# Engineering a nanobody against a DUF4440 domain-containing protein

The target is a DUF4440 domain-containing protein from *Pseudomonas*.

Target sequence: MAQNHLFDCGAVFVSKGIVHLCGSPAAAHEIFAPLLERHCCGDFGVAGEEIVETNLAVLAHEGEIRSTYLVSLAEDDQPILMMLTTVVGHHTTRFHLPGE

Starting nanobody, numbered sequentially along the chain: EVQLVESGGGLVQPGGSLRLSCAASGSLFGVVFMAWYRQAPGKGRELVAGIEDDGDTKYADSVKGRFTISRDNAKNTLYLQMNSLRPEDTAVYYCAFFKLGEDGSDYRLYWGQGTLVTVSS

The two are predicted to dock like this:
């Protein structure tokens, strides 16, 4: 059951960069699944106020809804940025790295 | 397109067993990961068991030794054998497939609709 989703995330895609960085499709999915729920519920992670305002405006119009998350792959590693981007008009959501 | 349909859920007493099935239709070429997830009321969806295309398996610590994931390639079916069931195993169980895009681009995630497992006296 989708809890208070603000928008339909549609078809879901995961970039090769994410899978490579996580080490396997299994590892990528374990990281991805909770982030997708956050994204679709309006928890856009570490996105700045400007991005949050843009995302909320897209709910009434067409465009992209973008979330950015800090993810630690190992206890002692620096967190890395991972993104979820929904293209409202295409009903798709993509889990990807910055620059992808 | 891949379509996934789960079955085999139901009501069972603690200590009992169930076998879940996930029938897949469409082309499975490029599928690199198949898994079972579960979602208890009010909680997030969690990985229960996964199997990679080379046959390697992974299990959540809470189910190791009690659950077994397997597949039948001739029937395009993924299974989850659940033994020694406990009330905390109560959840909707979902199967999921990761499939590589034909042009070598992104992976696509496919989910089934879920099947309810209730473990209660």
């Amino acid at each position: 059951m989708a809890q208070n989703h603000l928008f339909d995330c549609g078809a879901v895609f995961v970039s090769k960069g994410i899978v490579h960085l996580c080490g396997s499709p299994a590892a990528a999915h374990e990281i991805f699944a909770p982030l997708l729920e956050r994204h679709c519920c309006g928890d856009f992670g570490v996105a700045g106020e400007e991005i949050v305002e843009t995302n909320l405006a897209v709910l009434a119009h067409e465009g992209e809804i973008r979330s950015t998350y800090l993810v630690s792959l190992a206890e002692d590693d620096q967190p890395i940025l991972m993104m979820l981007t929904t293209v409202v008009g295409h009903h798709t959501t993509r889990f990807h790295l910055p620059g992808e | 397109e891949v379509q996934l349909v789960e079955s085999g859920g139901g009501l069972v007493q603690p200590g009992g067993s169930l076998r879940l099935s996930c029938a897949a239709s469409g082309s499975l070429f490029g599928v690199v990961f198949m898994a079972w997830y579960r979602q208890a009321p009010g909680k997030g969806r969690e990985l229960v068991a996964g199997i990679e295309d080379d046959g390697d398996t992974k299990y959540a610590d809470s189910v190791k030794g009690r659950f077994t994931i397997s597949r039948d390639n001739a029937k395009n079916t993924l299974y989850l054998q659940m033994n020694s069931l406990r009330p905390e195993d109560t959840a909707v169980y979902y199967c999921a497939f990761f499939k590589l895009g034909e042009d070598g681009s992104d992976y696509r995630l496919y989910w089934g609709q879920g099947t309810l497992v209730t473990v209660s006296s």

Every structure and effect described here is a computed prediction, with no experimental confirmation.

## 1. Valine 32 to tyrosine

The starting nanobody is the first template, and its Val32, in CDR1, rests against Pro25 in a target helix. Swap in tyrosine and the nanobody is predicted to end up a weaker binder.

The variant cannot be placed reliably on the target, so its contacts are unknown. A large aromatic ring may not fit where the compact valine meets the proline. The template keeps Val32.

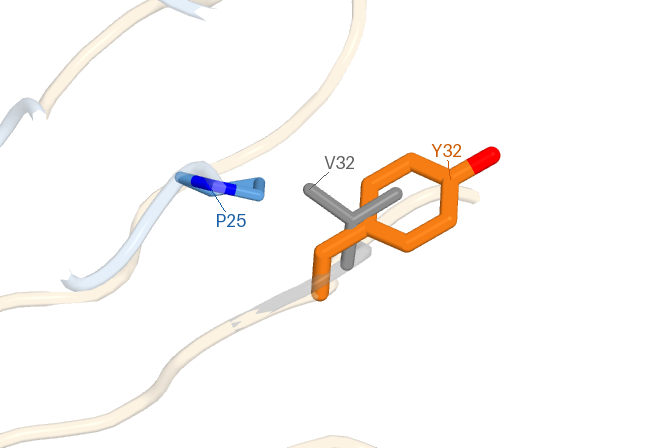
Valine 32 to tyrosine beside target Pro25, with the old side chain in gray, the new one in orange and the target in blue. Throughout, dashed lines are the polar contacts of just the one model drawn; only those that persist from model to model count as bonds in the text.

## 2. Glycine 104 to leucine

Gly104, in CDR3, hydrogen bonds through its backbone to target Lys16. Grafting leucine onto the template here loosens its predicted grip on the target.

No dependable binding arrangement emerges. Glycine allows backbone angles that other residues disfavor, so leucine may distort the loop, or simply crowd it. The mutation is discarded.

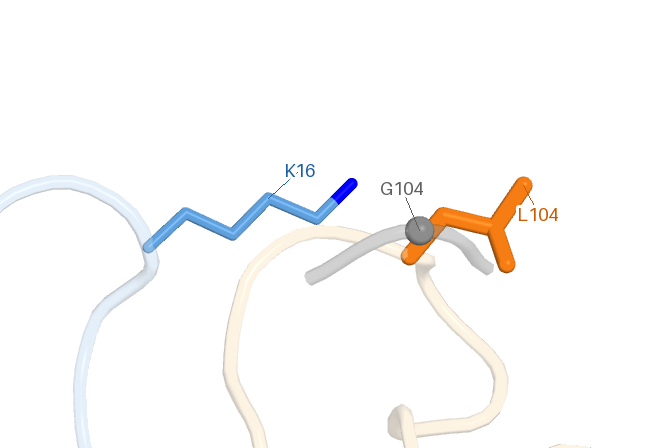
Glycine 104 to leucine, with target Lys16.

## 3. Aspartate 106 to leucine

Asp106, in CDR3, lies against Phe13, Val14 and Ser15 of a target strand and forms a salt bridge with target Arg94. If it were changed to leucine, binding would probably be severely compromised.

The model cannot settle where this variant sits. Leucine branches much as aspartate does but lacks its polar tip, which may make it a poor neighbor for the target's serine and arginine. The template is unchanged.

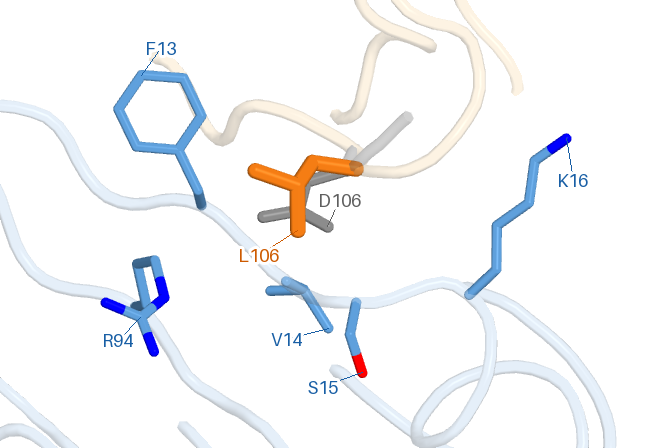
Aspartate 106 to leucine, with target Phe13 through Lys16 and Arg94.

## 4. Arginine 108 to glycine

Arg108, in CDR3, leans on target Phe13. When glycine is introduced, the modelled complex is weaker.

Its geometry is too uncertain to interpret. Glycine leaves no side chain to cover the aromatic ring and also makes the backbone more flexible, and either could account for the loss. Arg108 stays.

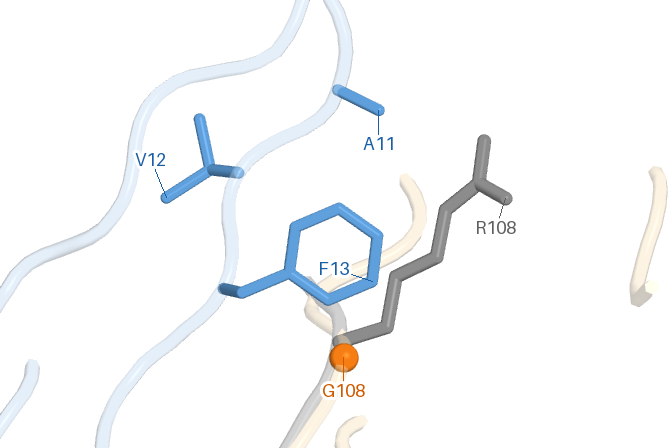
Arginine 108 to glycine, with target Ala11, Val12 and Phe13.

## 5. Tyrosine 107 to isoleucine

Tyr107, in CDR3, shares a backbone-to-backbone hydrogen bond with target Val14 and touches target Lys16 and Val19. Swap in isoleucine and the nanobody is expected to end up a far weaker binder.

The variant has no well-defined position on the target. Isoleucine could in principle make the same backbone bond, so side-chain shape is the likelier problem: a short, branched group cannot cover the surface that a flat ring does. The template retains tyrosine.

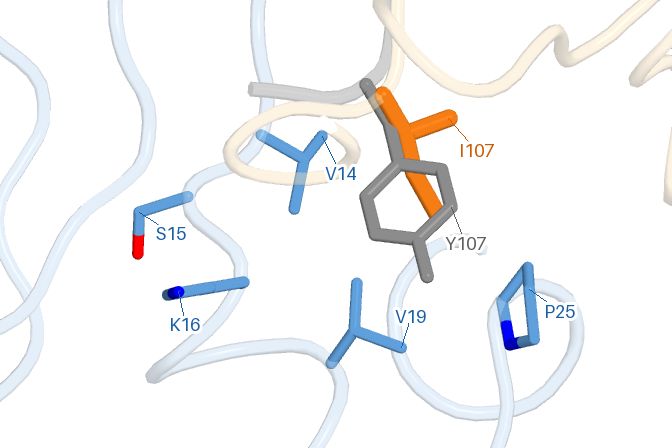
Tyrosine 107 to isoleucine, with target Val14, Ser15, Lys16, Val19 and Pro25.

## 6. Tyrosine 107 to histidine

This mutation replaces the same tyrosine, next to target Val14, Lys16 and Val19. Grafting histidine onto the template leaves its computed grip about the same.

His107 preserves the backbone bond to target Val14 and nestles against Val14, Lys16 and Val19, although binder Gly104 loses its hydrogen bond to Lys16. A smaller aromatic ring seems able to do most of tyrosine's work. With no clear gain, the mutation is not adopted.

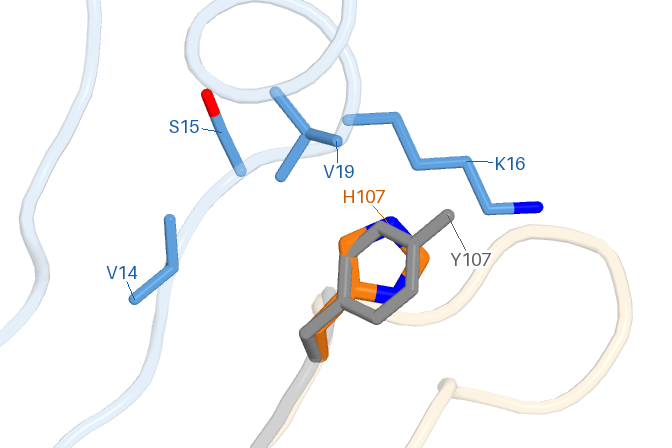
Tyrosine 107 to histidine, with target Val14, Ser15, Lys16 and Val19.

## 7. Aspartate 106 to valine

Binder Asp106 contacts both the target strand and target Arg94. If valine were put in its place, binding would probably be greatly impaired.

As with leucine, the model offers no trustworthy complex. Hydrophobic residues of different sizes both fare badly, suggesting that the position needs polarity. Valine is rejected.

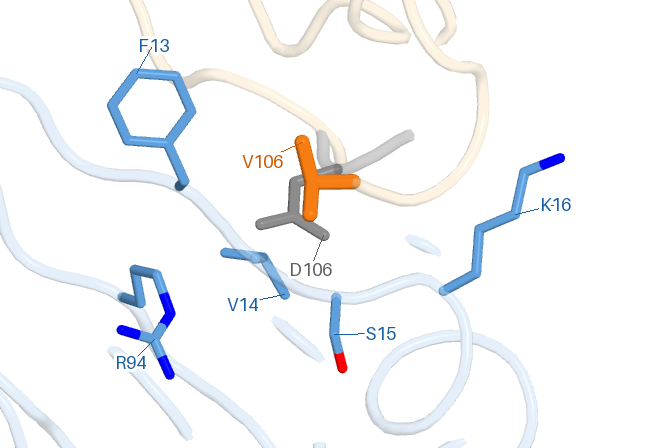
Aspartate 106 to valine, with target Phe13 through Lys16 and Arg94.

## 8. Serine 105 to glycine

Ser105, in CDR3, only grazes target Lys16. When glycine is introduced, the predicted strength of the complex is essentially no different.

Gly105 makes the same marginal contact. The serine side chain apparently contributes little, even though its neighbors in the loop are sensitive to mutation. The template keeps Ser105.

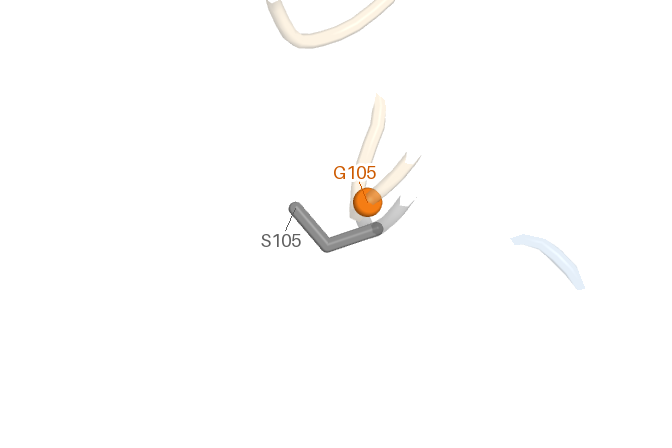
Serine 105 to glycine, with no target residue near enough to be drawn.

## 9. Arginine 108 to leucine

Binder Arg108 presents a long, charged side chain to target Phe13. Swap in leucine and the nanobody ends up a much weaker binder in the prediction.

No reliable contacts can be read from this variant. Leucine might seem a natural partner for phenylalanine, but arginine has greater reach and a flat, positive end group that can associate with aromatic rings. Both leucine and glycine lack these features, which may explain their results. Arg108 is retained.

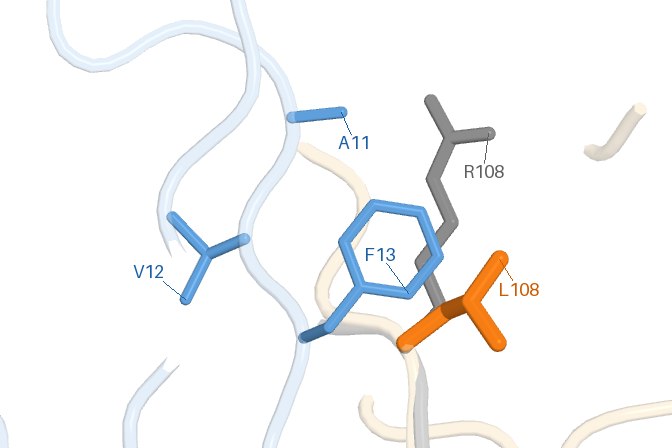
Arginine 108 to leucine, with target Ala11, Val12 and Phe13.

## 10. Valine 32 to methionine

Here methionine replaces the CDR1 valine that meets target Pro25. Grafting this mutation onto the template loosens its modelled hold on the target.

The placement of the nanobody is again uncertain. Flexible methionine and rigid tyrosine are both larger than valine, so the site plausibly prefers a compact residue. Val32 remains.

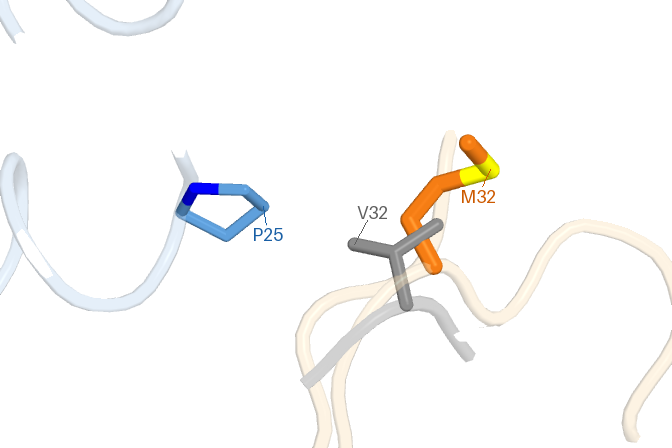
Valine 32 to methionine, with target Pro25.

## 11. Tyrosine 107 to arginine

Binder Tyr107 lies against target Lys16 and Val19 while its backbone pairs with Val14. If it were mutated to arginine, binding would probably be badly compromised.

The model finds no convincing way to seat the variant. Arginine removes the aromatic ring common to tyrosine and histidine, and its charge may also repel target Lys16. The template stays as it is.

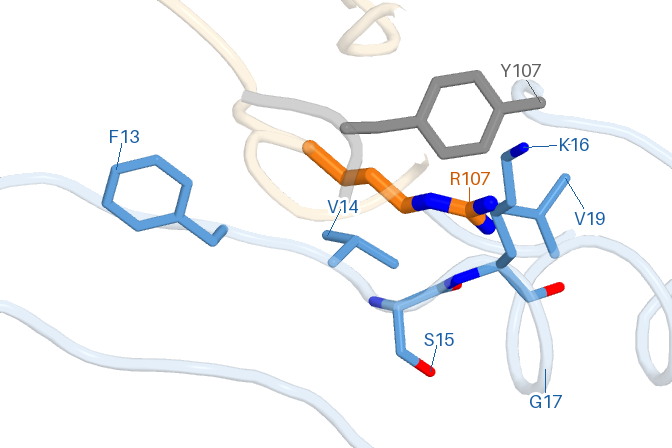
Tyrosine 107 to arginine, laid onto the template's pose, with target Phe13 through Gly17 and Val19.

## 12. Aspartate 106 to asparagine

Binder Asp106 touches target Phe13, Val14 and Ser15 and pairs its negative charge with Arg94. When asparagine is introduced, the complex is predicted to be tighter.

Asn106 still meets target Phe13, Ser15 and Arg94, but the salt bridge and the Val14 contact are gone. Binder Ser105 gains a backbone-to-backbone hydrogen bond with target Lys16. Elsewhere, binder Val32 and Phe98 lose touch with target Pro25 and Val14, respectively, and framework Tyr37 loses its hydrogen bond to target His29.

The salt bridge thus appears dispensable. Together with the leucine and valine variants, this suggests that a small polar side chain matters more than a charge. The Asn106 variant becomes the template.

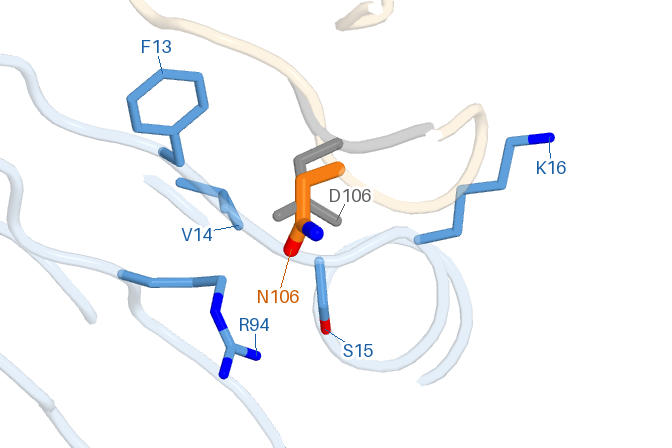
Aspartate 106 to asparagine, with target Phe13 through Lys16 and Arg94.

## 13. Leucine 109 to alanine

In the new template, Leu109 of CDR3 makes a backbone-to-backbone hydrogen bond with target Val12 but no longer has its original packing against target Val12, His29 and Phe32. Swap in alanine and the nanobody is predicted to end up a far stronger binder.

The nanobody shifts on the target. Ala109 keeps the backbone bond and fits against target Val12 and Phe32. Binder Val32 regains target Pro25, binder Phe33 trades Pro25 for His29, and binder Tyr37 hydrogen bonds to the His29 backbone. Binder Ser105 gives up its bond to target Lys16, and Asn106 its contact with target Phe13.

The smaller side chain probably lets the nanobody settle against the target helix while staying paired with the strand. Ala109 joins Asn106 in the template.

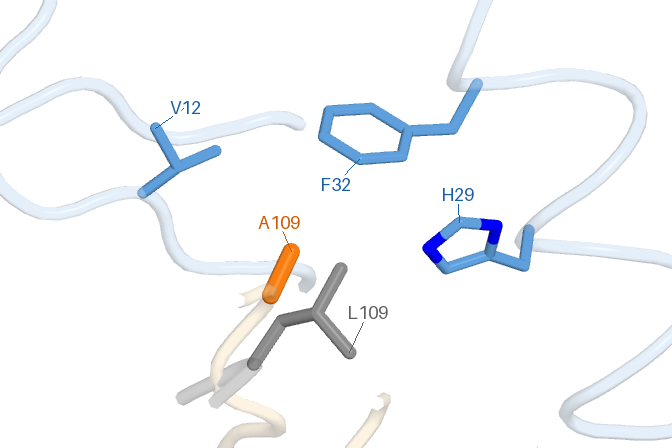
Leucine 109 to alanine, with target Val12, His29 and Phe32.

## 14. Phenylalanine 98 to threonine

Phe98, in CDR3, sits among target Val14, Val19, Pro25 and His29. Grafting threonine onto the template greatly loosens its predicted grip.

No credible bound structure results. The phenyl ring spans a largely hydrophobic patch between strand and helix, which threonine is probably too small and polar to fill. Phe98 is kept.

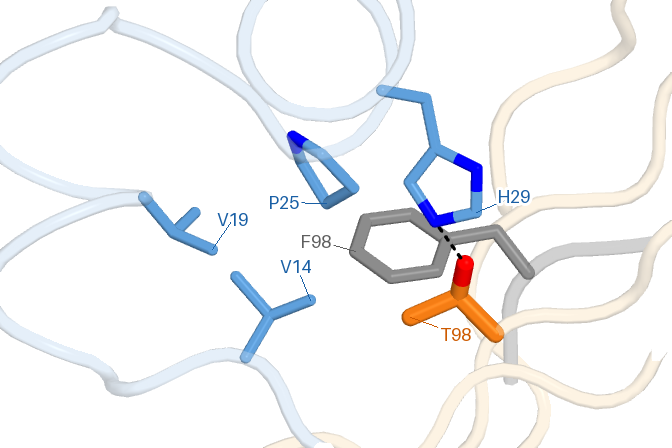
Phenylalanine 98 to threonine, with target Val14, Val19, Pro25 and His29.

## 15. Alanine 96 to histidine

Ala96, at the base of CDR3, makes only glancing contact with target His29. If it were changed to histidine, binding would probably suffer heavily.

His96 presses against target His29 and hydrogen bonds to it, while binder Trp111 gains contact with target Val12 and Leu36. However, binder Phe33 parts from target Ala26, binder Leu47 parts from target Glu30, and binder Tyr37 loses its bond to the His29 backbone. The added bulk seems to buy a local hydrogen bond at the expense of the wider fit along the helix. The template keeps Ala96.

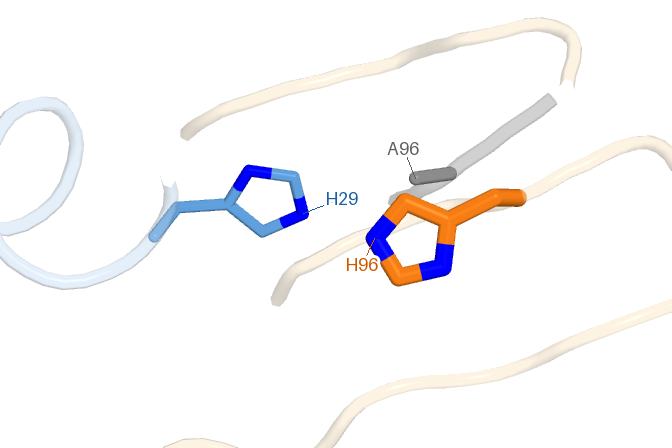
Alanine 96 to histidine, with target His29.

## 16. Phenylalanine 33 to tyrosine

Phe33, in CDR1, lies on target Ala26 and His29. When tyrosine is introduced, the modelled complex is about as tight as before.

Tyr33 keeps those contacts and adds a hydrogen bond to target Glu30. Binder Lys58 gains packing against Glu30, and the backbone of binder Gln113 bonds to that of target Met1. The contacts do not explain why these additions bring no clear gain. The mutation is not carried forward.

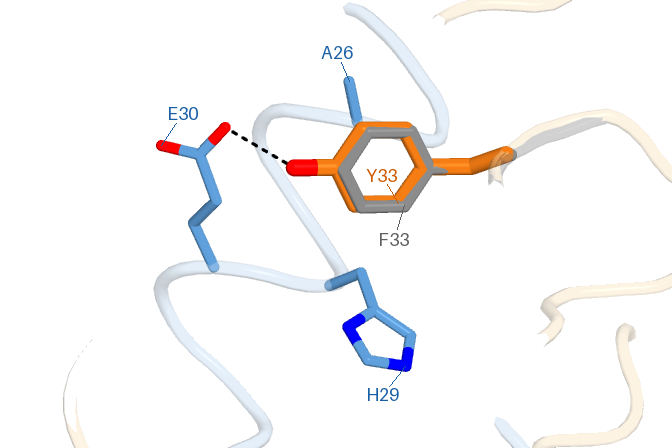
Phenylalanine 33 to tyrosine, with target Ala26, His29 and Glu30.

## The final design and what the target favors

The best design carries aspartate 106 to asparagine and leucine 109 to alanine, and is predicted to bind far better than the starting nanobody, with a confidently modelled interface.

Final sequence: EVQLVESGGGLVQPGGSLRLSCAASGSLFGVVFMAWYRQAPGKGRELVAGIEDDGDTKYADSVKGRFTISRDNAKNTLYLQMNSLRPEDTAVYYCAFFKLGEDGSNYRAYWGQGTLVTVSS

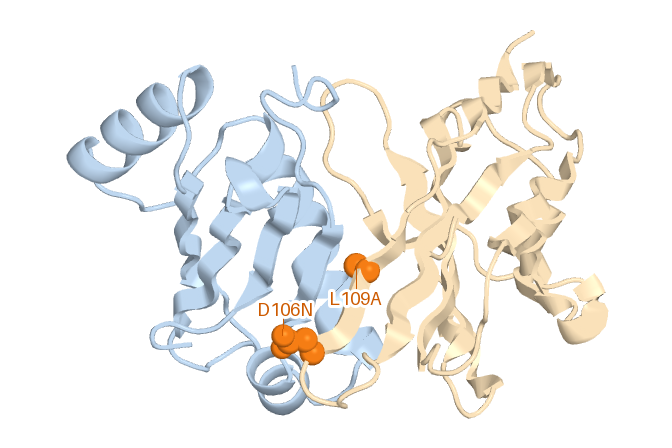
The final complex, with the target in pale blue, the nanobody in pale orange and the mutated side chains, Asn106 and Ala109, as orange spheres.

The predictions favor a binder that pairs with the target strand while fitting closely against the neighboring helix. The backbones of binder residues 107 and 109 bond to target Val14 and Val12, and binder Phe33, Tyr37, Phe98 and Trp111 gather around target His29. Binder Arg45 and Lys58 add salt bridges to target Glu37 and Glu30, though no variant tests their value.

Along CDR3, the preferred residues are glycine at 104, an aromatic ring at 107, arginine at 108 and a small alanine at 109. Position 106 favors polar, neutral asparagine, although it is not among the final design's main contacts. Toward the helix, the predictions favor compact valine at 32, small alanine at 96 and a large hydrophobic ring at 98. Position 33 accepts phenylalanine or tyrosine, and 105 accepts serine or glycine.

The predictions argue against extra bulk at 32, 96, 104 and 109, aliphatic replacements at 106 through 108, and removal of the rings at 98 and 107 or the side chain at 108. On this target, they appear to reward a close overall fit more than an added hydrogen bond or a preserved salt bridge.